# Editing an antibody Fv against a transhydrogenase

The target is a proton-translocating NAD(P)(+) transhydrogenase from a Gammaproteobacteria bacterium.

Target sequence: MQIFFPKEETNEIRATILPEVAKKFIDLGIEVSVETGLGDKVFVSDDLYAQAGAKICNDSNEALSGADIVCKINKPSSNQVALLKKNAIFVSFLDPFNEERTSF

Starting heavy (HC) and light (LC) variable domains, each numbered sequentially: VH: EVQLVESGGGLVKPGGSLKLSCAASGFTFSSFKTSWVRQSPEKRLEWVAEVGTYTGKIYYPDTLTGRFTISRDNAKNTLYLEMTSLRSEDTAMYYCASERSRDKYWGQGTLVTVSA VL: DIVMTQSPSSLAVSVGEKVTMSCRSSQSLYYDFLGILFLAWFQQKPGQSPKMLIYWASKRASGVPDRFTGSGSGTDFTLTISSVQAEDLAVYYCKQDLLPKTFGGGTKLEIK

Structure prediction before any mutation:
């Protein structure tokens, strides 16, 4: 099973996942990929995600089309939704008080 | 055509060793998780070992740790299982399996018989 | 390790009959954050390797006929064949997909 974490929009300062949590998924046997620069605004380098066992993806469209689960803080764009494969799940955290964890 | 072909099985005495191989073709081997799954004469299935894709992280069940070693050579598209200190309960058909997301491929198996 | 228990161990039915078989896990396979049940069903026909029928408890794999339906929640799962065909003679296994991966003991389906 593959989970992809795309980079958030420029005005988003949070990261969806940190390397420690990514490692917990990977230890369960879940494959994790993160878009390059996901942790930049929280000062977490791509190398720290890679050391946790995550794949660093430079092509977000390829990663979206291959993922079983896509997880973001903010809502997906129409282009992102259009790339999802059949039965893919999109999970989003619109704000800390209102979470949505199902496909759109 | 996707193929996984296991080899290296045979008859071995208790305490002996064998090295199994799985040759892969017809898909991007390096992008798939690969594993060994065995099936006992009683038809019970057991996951024996697995190699992840990106870091090559290796997983074993606690009961088999120390006797079995999985390894992977992406340049040769080959998965290996080295088995040592073999016991009669290790008698099984050993399958090579590869998976990525919803794509799951299995070989035909290679038989290992551990008998005095 | 998560123990997977299947029942019945075997059953025999006629072509066209409905078959239901069950699988229970020793702990919940539901991961609320992901919204996924980590349960798959496999079919093994005589002399063949296993083939995935169902993933995420209820999703049919590519090319799997509509007569195969997976359902369940938490720890209790069911595979149903709505109208059994002669080619459905096989052993059916459930598997939980987390590490260490574990299988149920299987349900042997025979055709009368």
């Amino acid at each position: 099973m593959q989970i992809f974490f795309p980079k958030e929009e420029t005005n988003e300062i949070r990261a969806t996942i940190l390397p420690e949590v990514a490692k917990k998924f990977i230890d369960l046997g879940i494959e994790v990929s993160v878009e390059t620069g996901l942790g930049d605004k929280v000062f977490v380098s791509d190398d720290l995600y890679a050391q946790a066992g995550a794949k660093i993806c430079n092509d977000s469209n390829e990663a979206l089309s291959g993922a079983d689960i896509v997880c973001k803080i903010n809502k997906p764009s129409s282009n992102q939704v259009a790339l999802l494969k059949k039965n893919a799940i999109f999970v989003s955290f619109l704000d800390p008080f209102n979470e949505e964890r199902t496909s759109f | 055509e996707v193929q996984l072909v296991e080899s290296g099985g045979g008859l071995v005495k208790p305490g002996g060793s064998l090295k199994l191989s799985c040759a892969a073709s017809g898909f991007t081997f390096s992008s798939f998780k690969t594993s060994w799954v065995r099936q006992s004469p009683e038809k019970r299935l057991e996951w024996v070992a697995e190699v992840g894709t990106y870091t090559g992280k290796i997983y074993y069940p606690d009961t088999l740790t120390g006797r079995f070693t999985i390894s992977r050579d992406n340049a040769k598209n080959t998965l290996y299982l080295e088995m040592t200190s073999l016991r009669s309960e290790d008698t099984a058909m050993y399958y090579c399996a590869s998976e990525r997301s919803r794509d799951k491929y299995w070989g035909q198996g290679t038989l290992v018989t551990v008998s005095a | 390790d998560i123990v997977m228990t299947q029942s019945p161990s075997s059953l025999a039915v006629s072509v066209g009959e409905k078959v239901t078989m069950s699988c229970r896990s020793s702990q919940s396979l539901y991961y609320d954050f992901l919204g996924i049940l980590f349960l798959a069903w496999f079919q093994q026909k005589p002399g063949q390797s296993p083939k995935m029928l169902i993933y995420w408890a209820s999703k049919r794999a590519s090319g799997v006929p509509d007569r195969f339906t997976g359902s369940g929640s938490g720890t209790d799962f069911t595979l149903t064949i709505s109208s059994v065909q002669a080619e459905d003679l096989a052993v059916y296994y459930c598997k939980q997909d987390l590490l260490p991966k574990t299988f149920g003991g299987g349900t042997k389906l025979e055709i009368k």

Every structure here, and every gain, loss or tie, is a computational estimate rather than a measurement.

1. The first mutant is LC Tyr55Arg, at a framework tyrosine that hydrogen-bonds to the target's Asn87. It ranks far worse than the parent sequence, here the starting design. No reliable bound arrangement emerges, so we can only infer that a flexible, charged side chain is a poor substitute for this ring.

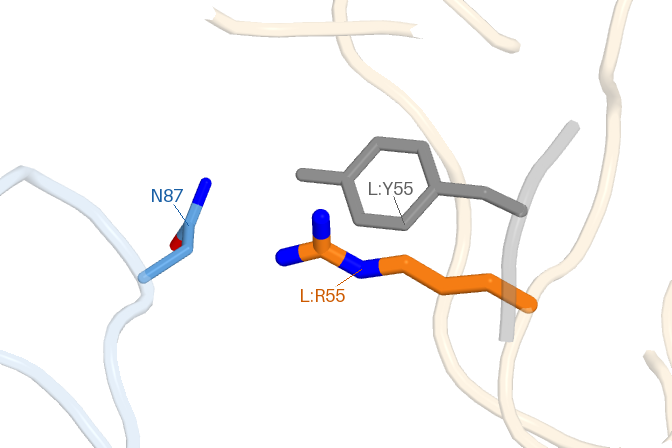
LC Tyr55Arg beside target Asn87, with the old side chain gray, the new one orange and target residues blue. Each close-up shows one of several predicted models, with close polar atoms joined by dashes; some don't hold up in repeat predictions, and the text doesn't count them.

2. HC Arg102His + LC Phe33Tyr changes two contact residues. The arginine forms a salt bridge with target Asp68 and hydrogen-bonds to the backbone of Lys86 and Asn87, while the phenylalanine rests against target Phe25, Cys71 and Phe93. The pair comes out behind in the prediction. Its placement is too uncertain to show which edit is responsible.

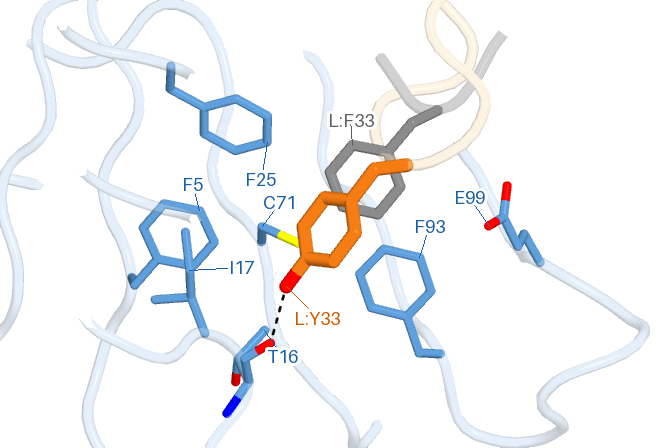
LC Phe33Tyr among target Phe25, Cys71 and Phe93.

3. HC Arg102Pro + LC Gly35Tyr replaces the same arginine and a glycine that grazes target Ile89. This mutant ranks lower. Tyr35 reaches target Glu99 and Arg101, but Pro102 holds no lasting contact. Both edits restrict backbone freedom, which may strain the loops.

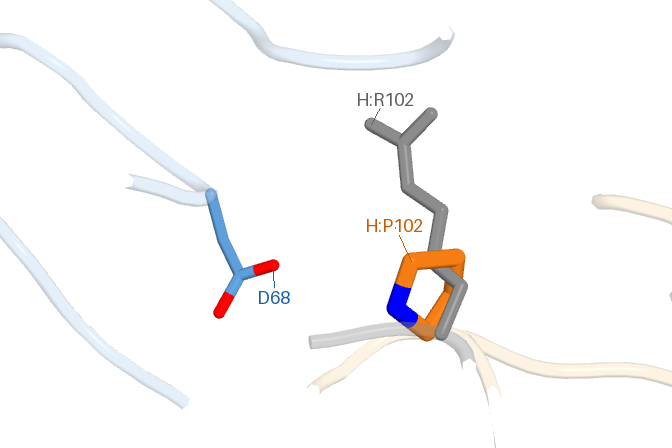
HC Arg102Pro near target Asp68, with the old binder laid onto the new pose.

4. HC Arg100Met alters a residue that only brushes target Gln2. The modelled interaction gets weaker. Methionine finds no steady partner, and neighboring HC Ser101 loses its hydrogen bonds to target Asp68 and Lys85, so the arginine may help position its loop.

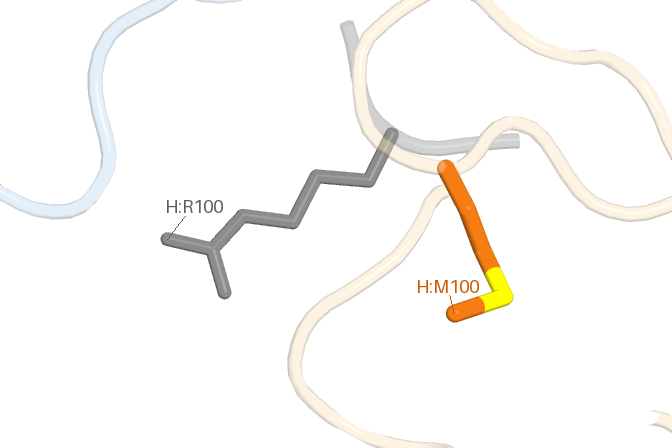
HC Arg100Met, with the old binder laid onto the new pose and no target residue close enough to draw.

5. HC Thr53Ala + HC Arg100Tyr + LC Phe33Leu removes a threonine hydrogen-bonded to target Glu31, the peripheral arginine and the ring against target Phe25, Cys71 and Phe93. The ranking is about level, and the parent sequence stays. Ala53 bonds to Glu31 through its backbone, Leu33 retains Phe25, and Tyr100 has no regular contact. HC Ser101 again loses its bonds, perhaps offset by new backbone bonds to target Gln2 and Glu31.

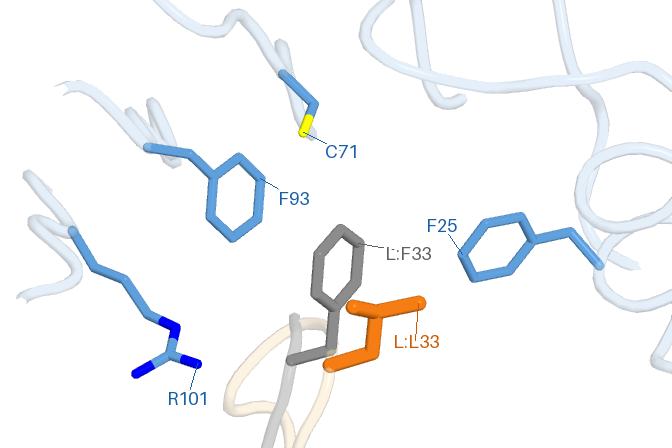
LC Phe33Leu with target Phe25, Cys71 and Phe93.

6. In HC Gly52Ala + HC Thr55Ser, the glycine has no steady target contact and the threonine leans on target Gly53. The mutant ranks better, and both edits enter the parent sequence. Ala52 stays off the target and Ser55 only skims Gly53, but HC Tyr59 gains a hydrogen bond to target Asp27. A subtle reshaping of CDR-H2 could be the reason.

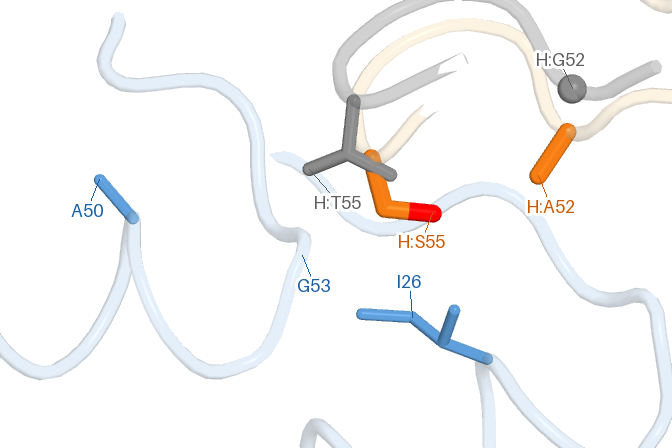
HC Gly52Ala + HC Thr55Ser near target Ile26, Ala50 and Gly53.

7. LC Tyr31Phe takes the hydroxyl off a ring lying against target Phe25 and Leu28. It ranks worse. The new ring meets target Met1, Phe25 and Ile30, while LC Asp32 and Phe33 lose backbone bonds to target Arg101. The hydroxyl may help keep CDR-L1 in place.

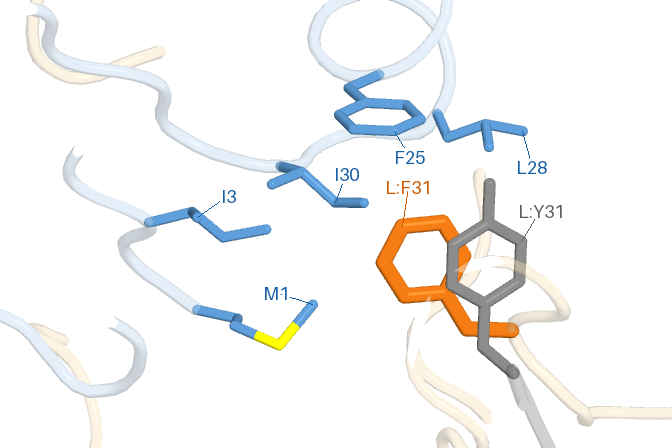
LC Tyr31Phe amid target Met1, Phe25, Leu28 and Ile30.

8. Next is HC Ser101Ala + LC Leu99Phe. The serine hydrogen-bonds to target Asp68 and Lys85, and the leucine touches target Leu28 and Gly29, with a backbone bond to Leu28. The prediction puts this pair far behind. Alanine has no hydroxyl to offer, and Phe99 still touches Leu28 but loses the backbone bond. Either loss could contribute.

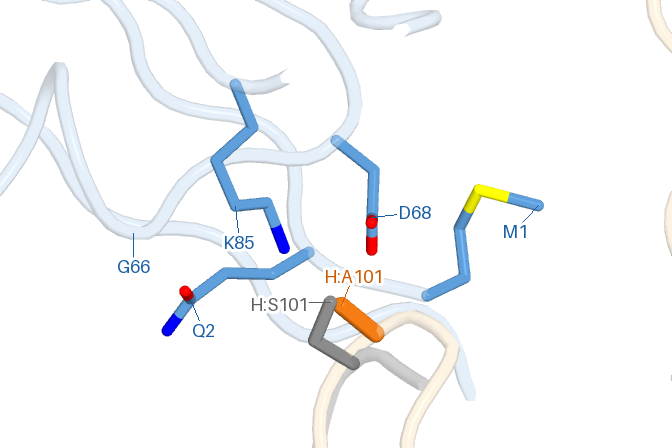
HC Ser101Ala beside target Met1, Asp68 and Lys85.

9. HC Arg102Pro + LC Ile36Leu changes the partner of target Asp68 along with an isoleucine touching target Met1, Ile69 and Ile89. The result ranks much lower. Proline merely grazes target Lys85, and Leu36 no longer reaches Ile89. Both proline mutants fall behind, which hints that it suits CDR-H3 poorly, though neither isolates it.

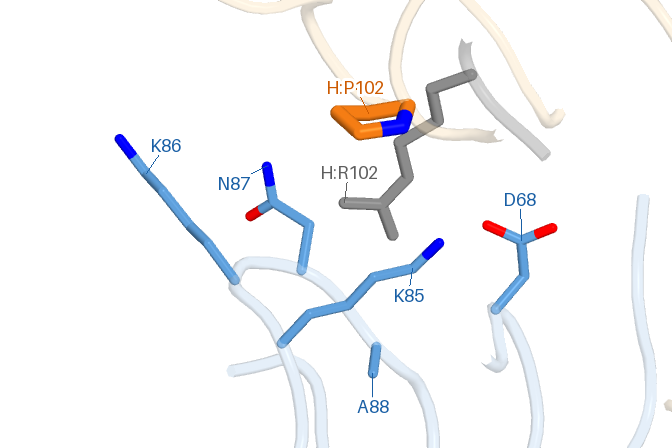
HC Arg102Pro near target Asp68, Lys85 and Asn87.

10. HC Ser101Phe + LC Leu34His swaps the serine bonded to target Asp68 and Lys85, and a leucine nestled against target Ile3 and Ile69. The modelled interaction becomes far weaker, with no dependable docking. Plausibly, a bulky ring crowds a polar site while a polar ring sits badly in a greasy one.

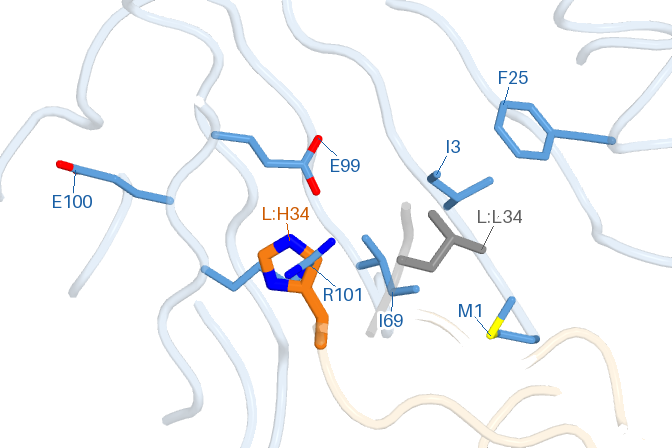
LC Leu34His near target Ile3, Phe25 and Ile69, with the mutant laid onto the earlier design's pose.

11. LC Phe33Trp + LC Tyr55Ala edits the ring on target Phe25 and Phe93 and the tyrosine bonded to target Asn87. It ranks far worse. Tryptophan adds target Phe5 and Cys71, but Ala55 loses touch with the target and the salt bridge from HC Arg102 disappears. Together with the first mutant, this suggests that Tyr55 supports this part of the interface.

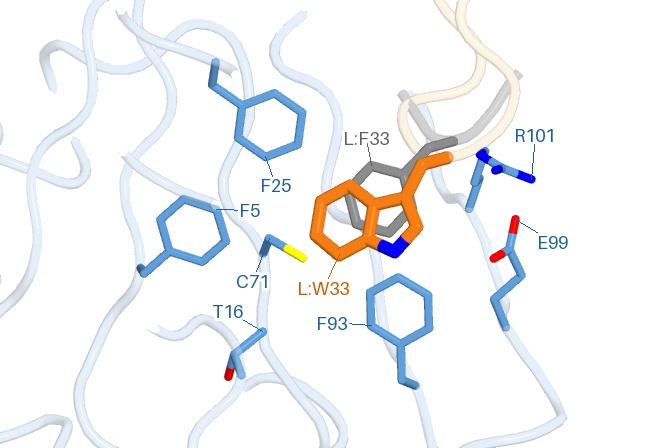
LC Phe33Trp with target Phe5, Phe25, Cys71 and Phe93.

12. HC Arg102Trp + LC Phe33Gln revisits the arginine at target Asp68 and the ring at target Phe25 and Phe93. This combination comes out behind in the prediction. Trp102 settles against target Met1, while Gln33 only brushes target Val91 and Pro96. Leaving the aromatic patch without a hydrophobic partner is a likely cost.

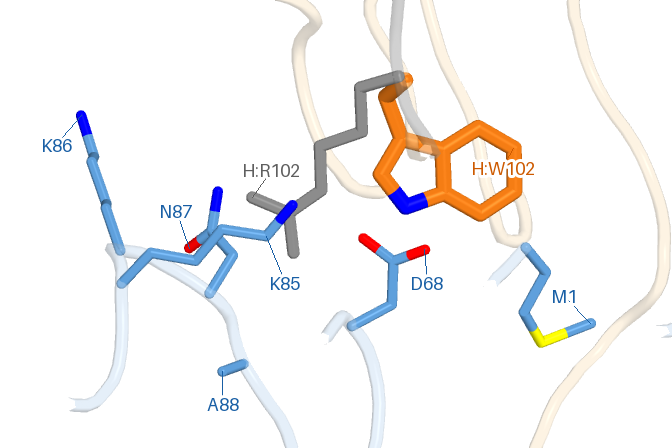
HC Arg102Trp near target Met1, Asp68 and Lys85.

13. LC Gly35Leu + LC Asp97Tyr enlarges two residues in faint contact, the glycine with target Ile89 and Arg101 and the aspartate with target Leu28. The mutant ranks lower. Leu35 takes up a backbone bond to Arg101 as LC Asp32 loses one, and Tyr97 remains marginal. These contacts do little to explain the drop.

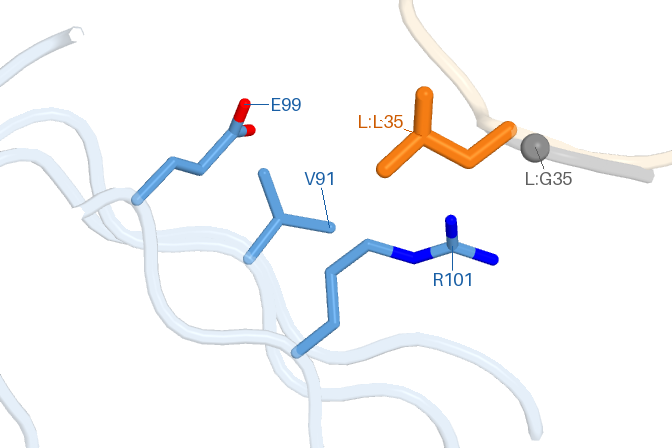
LC Gly35Leu near target Val91, Glu99 and Arg101.

14. HC Thr53Ala + HC Tyr54Phe + HC Arg102Leu replaces the threonine bonded to target Glu31, a tyrosine against target Lys55, and the arginine, which pairs with target Asp68 but also sits near the positive Lys85. The trio comes out ahead in the prediction and joins the parent sequence. Phe54 spreads over target Gln2, Glu31, Val32, Ser33 and Lys55, and both it and Ala53 bond to Glu31 through their backbones. Leu102 lies against target Met1 and Asp68. Closer packing and relief of charge repulsion may outweigh the lost salt bridge, but no single edit can take the credit.

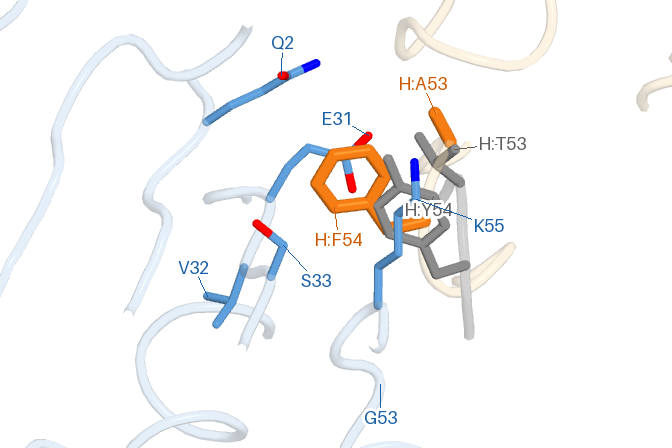
HC Thr53Ala + HC Tyr54Phe along target Gln2, Glu31, Val32, Ser33 and Lys55.

15. LC Phe33Leu, now on its own, shrinks the residue touching target Phe25, Cys71 and Phe93. The ranking hardly moves, and phenylalanine is kept. Leucine gives up Cys71 but holds both target rings, suggesting that hydrophobic contact matters more here than aromaticity.

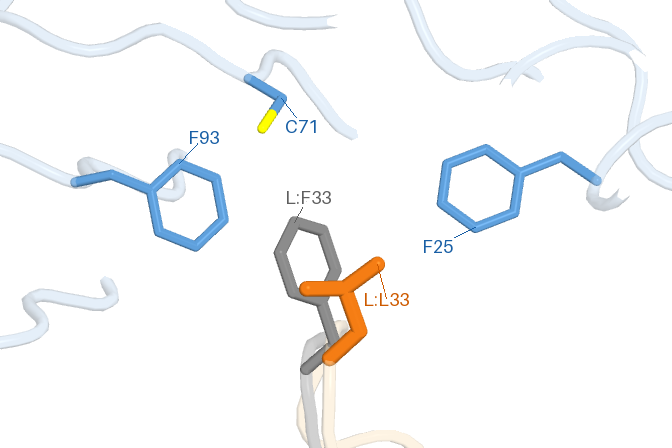
LC Phe33Leu against target Phe25, Cys71 and Phe93.

16. LC Lys101Tyr changes a CDR-L3 residue with no lasting target contact. The modelled interaction gets stronger, and the edit is kept. Tyrosine only skims target Gly29, but LC Leu98 now meets target Leu28 and HC Lys57 bonds to the backbone of target Ala52. The benefit is probably indirect, through how the loops settle.

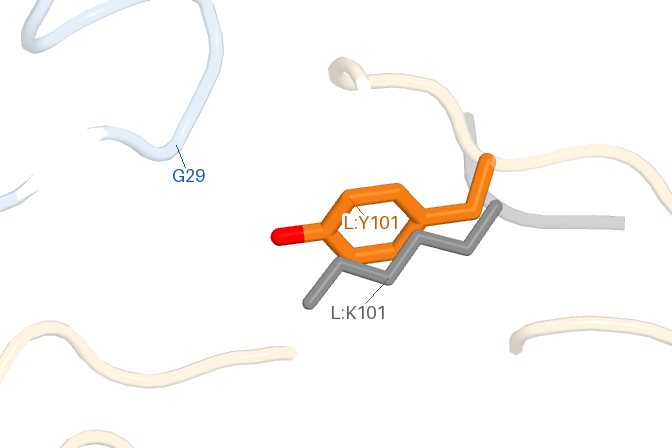
LC Lys101Tyr near target Gly29.

The best design is this last mutant, which ranks far above the start and has a confidently predicted interface. It carries HC Gly52Ala + HC Thr53Ala + HC Tyr54Phe + HC Thr55Ser + HC Arg102Leu + LC Lys101Tyr.

Final sequence: VH: EVQLVESGGGLVKPGGSLKLSCAASGFTFSSFKTSWVRQSPEKRLEWVAEVAAFSGKIYYPDTLTGRFTISRDNAKNTLYLEMTSLRSEDTAMYYCASERSLDKYWGQGTLVTVSA VL: DIVMTQSPSSLAVSVGEKVTMSCRSSQSLYYDFLGILFLAWFQQKPGQSPKMLIYWASKRASGVPDRFTGSGSGTDFTLTISSVQAEDLAVYYCKQDLLPYTFGGGTKLEIK

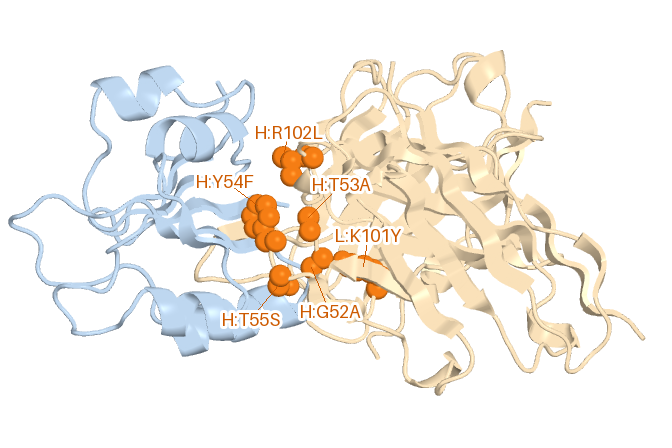
The whole final complex, with the target pale blue, the binder pale orange and side chains that differ from the start as orange spheres.

So what does this target want? The predictions favor hydrophobic LC residues over its nonpolar face: phenylalanine or leucine at 33 against target Phe25 and Phe93, Leu34 and Ile36 against target Ile3 and Ile69, and Trp56 over target Met1 and Ile89. Around target Leu28, they favor keeping LC Tyr31 and Leu99, with tyrosine nearby at LC 101.

On the HC, the favored design has small residues at 52, 53 and 55 around Phe54, with backbone bonds to target Glu31. Lys57 supplies a positive charge for target Asp27, Ser101 a small hydroxyl for target Asp68 and Lys85, and Leu102 a nonpolar neighbor for target Met1.

The clearest things to avoid are LC Tyr55Arg, LC Tyr31Phe and HC Arg100Met, each of which ranks lower on its own, even though Tyr55 makes no notable target contact in the final model. Polar residues at LC 33 or 34, bulk at LC 35, proline at HC 102 and replacement of HC Ser101 also look unfavorable, but that evidence comes only from combined edits.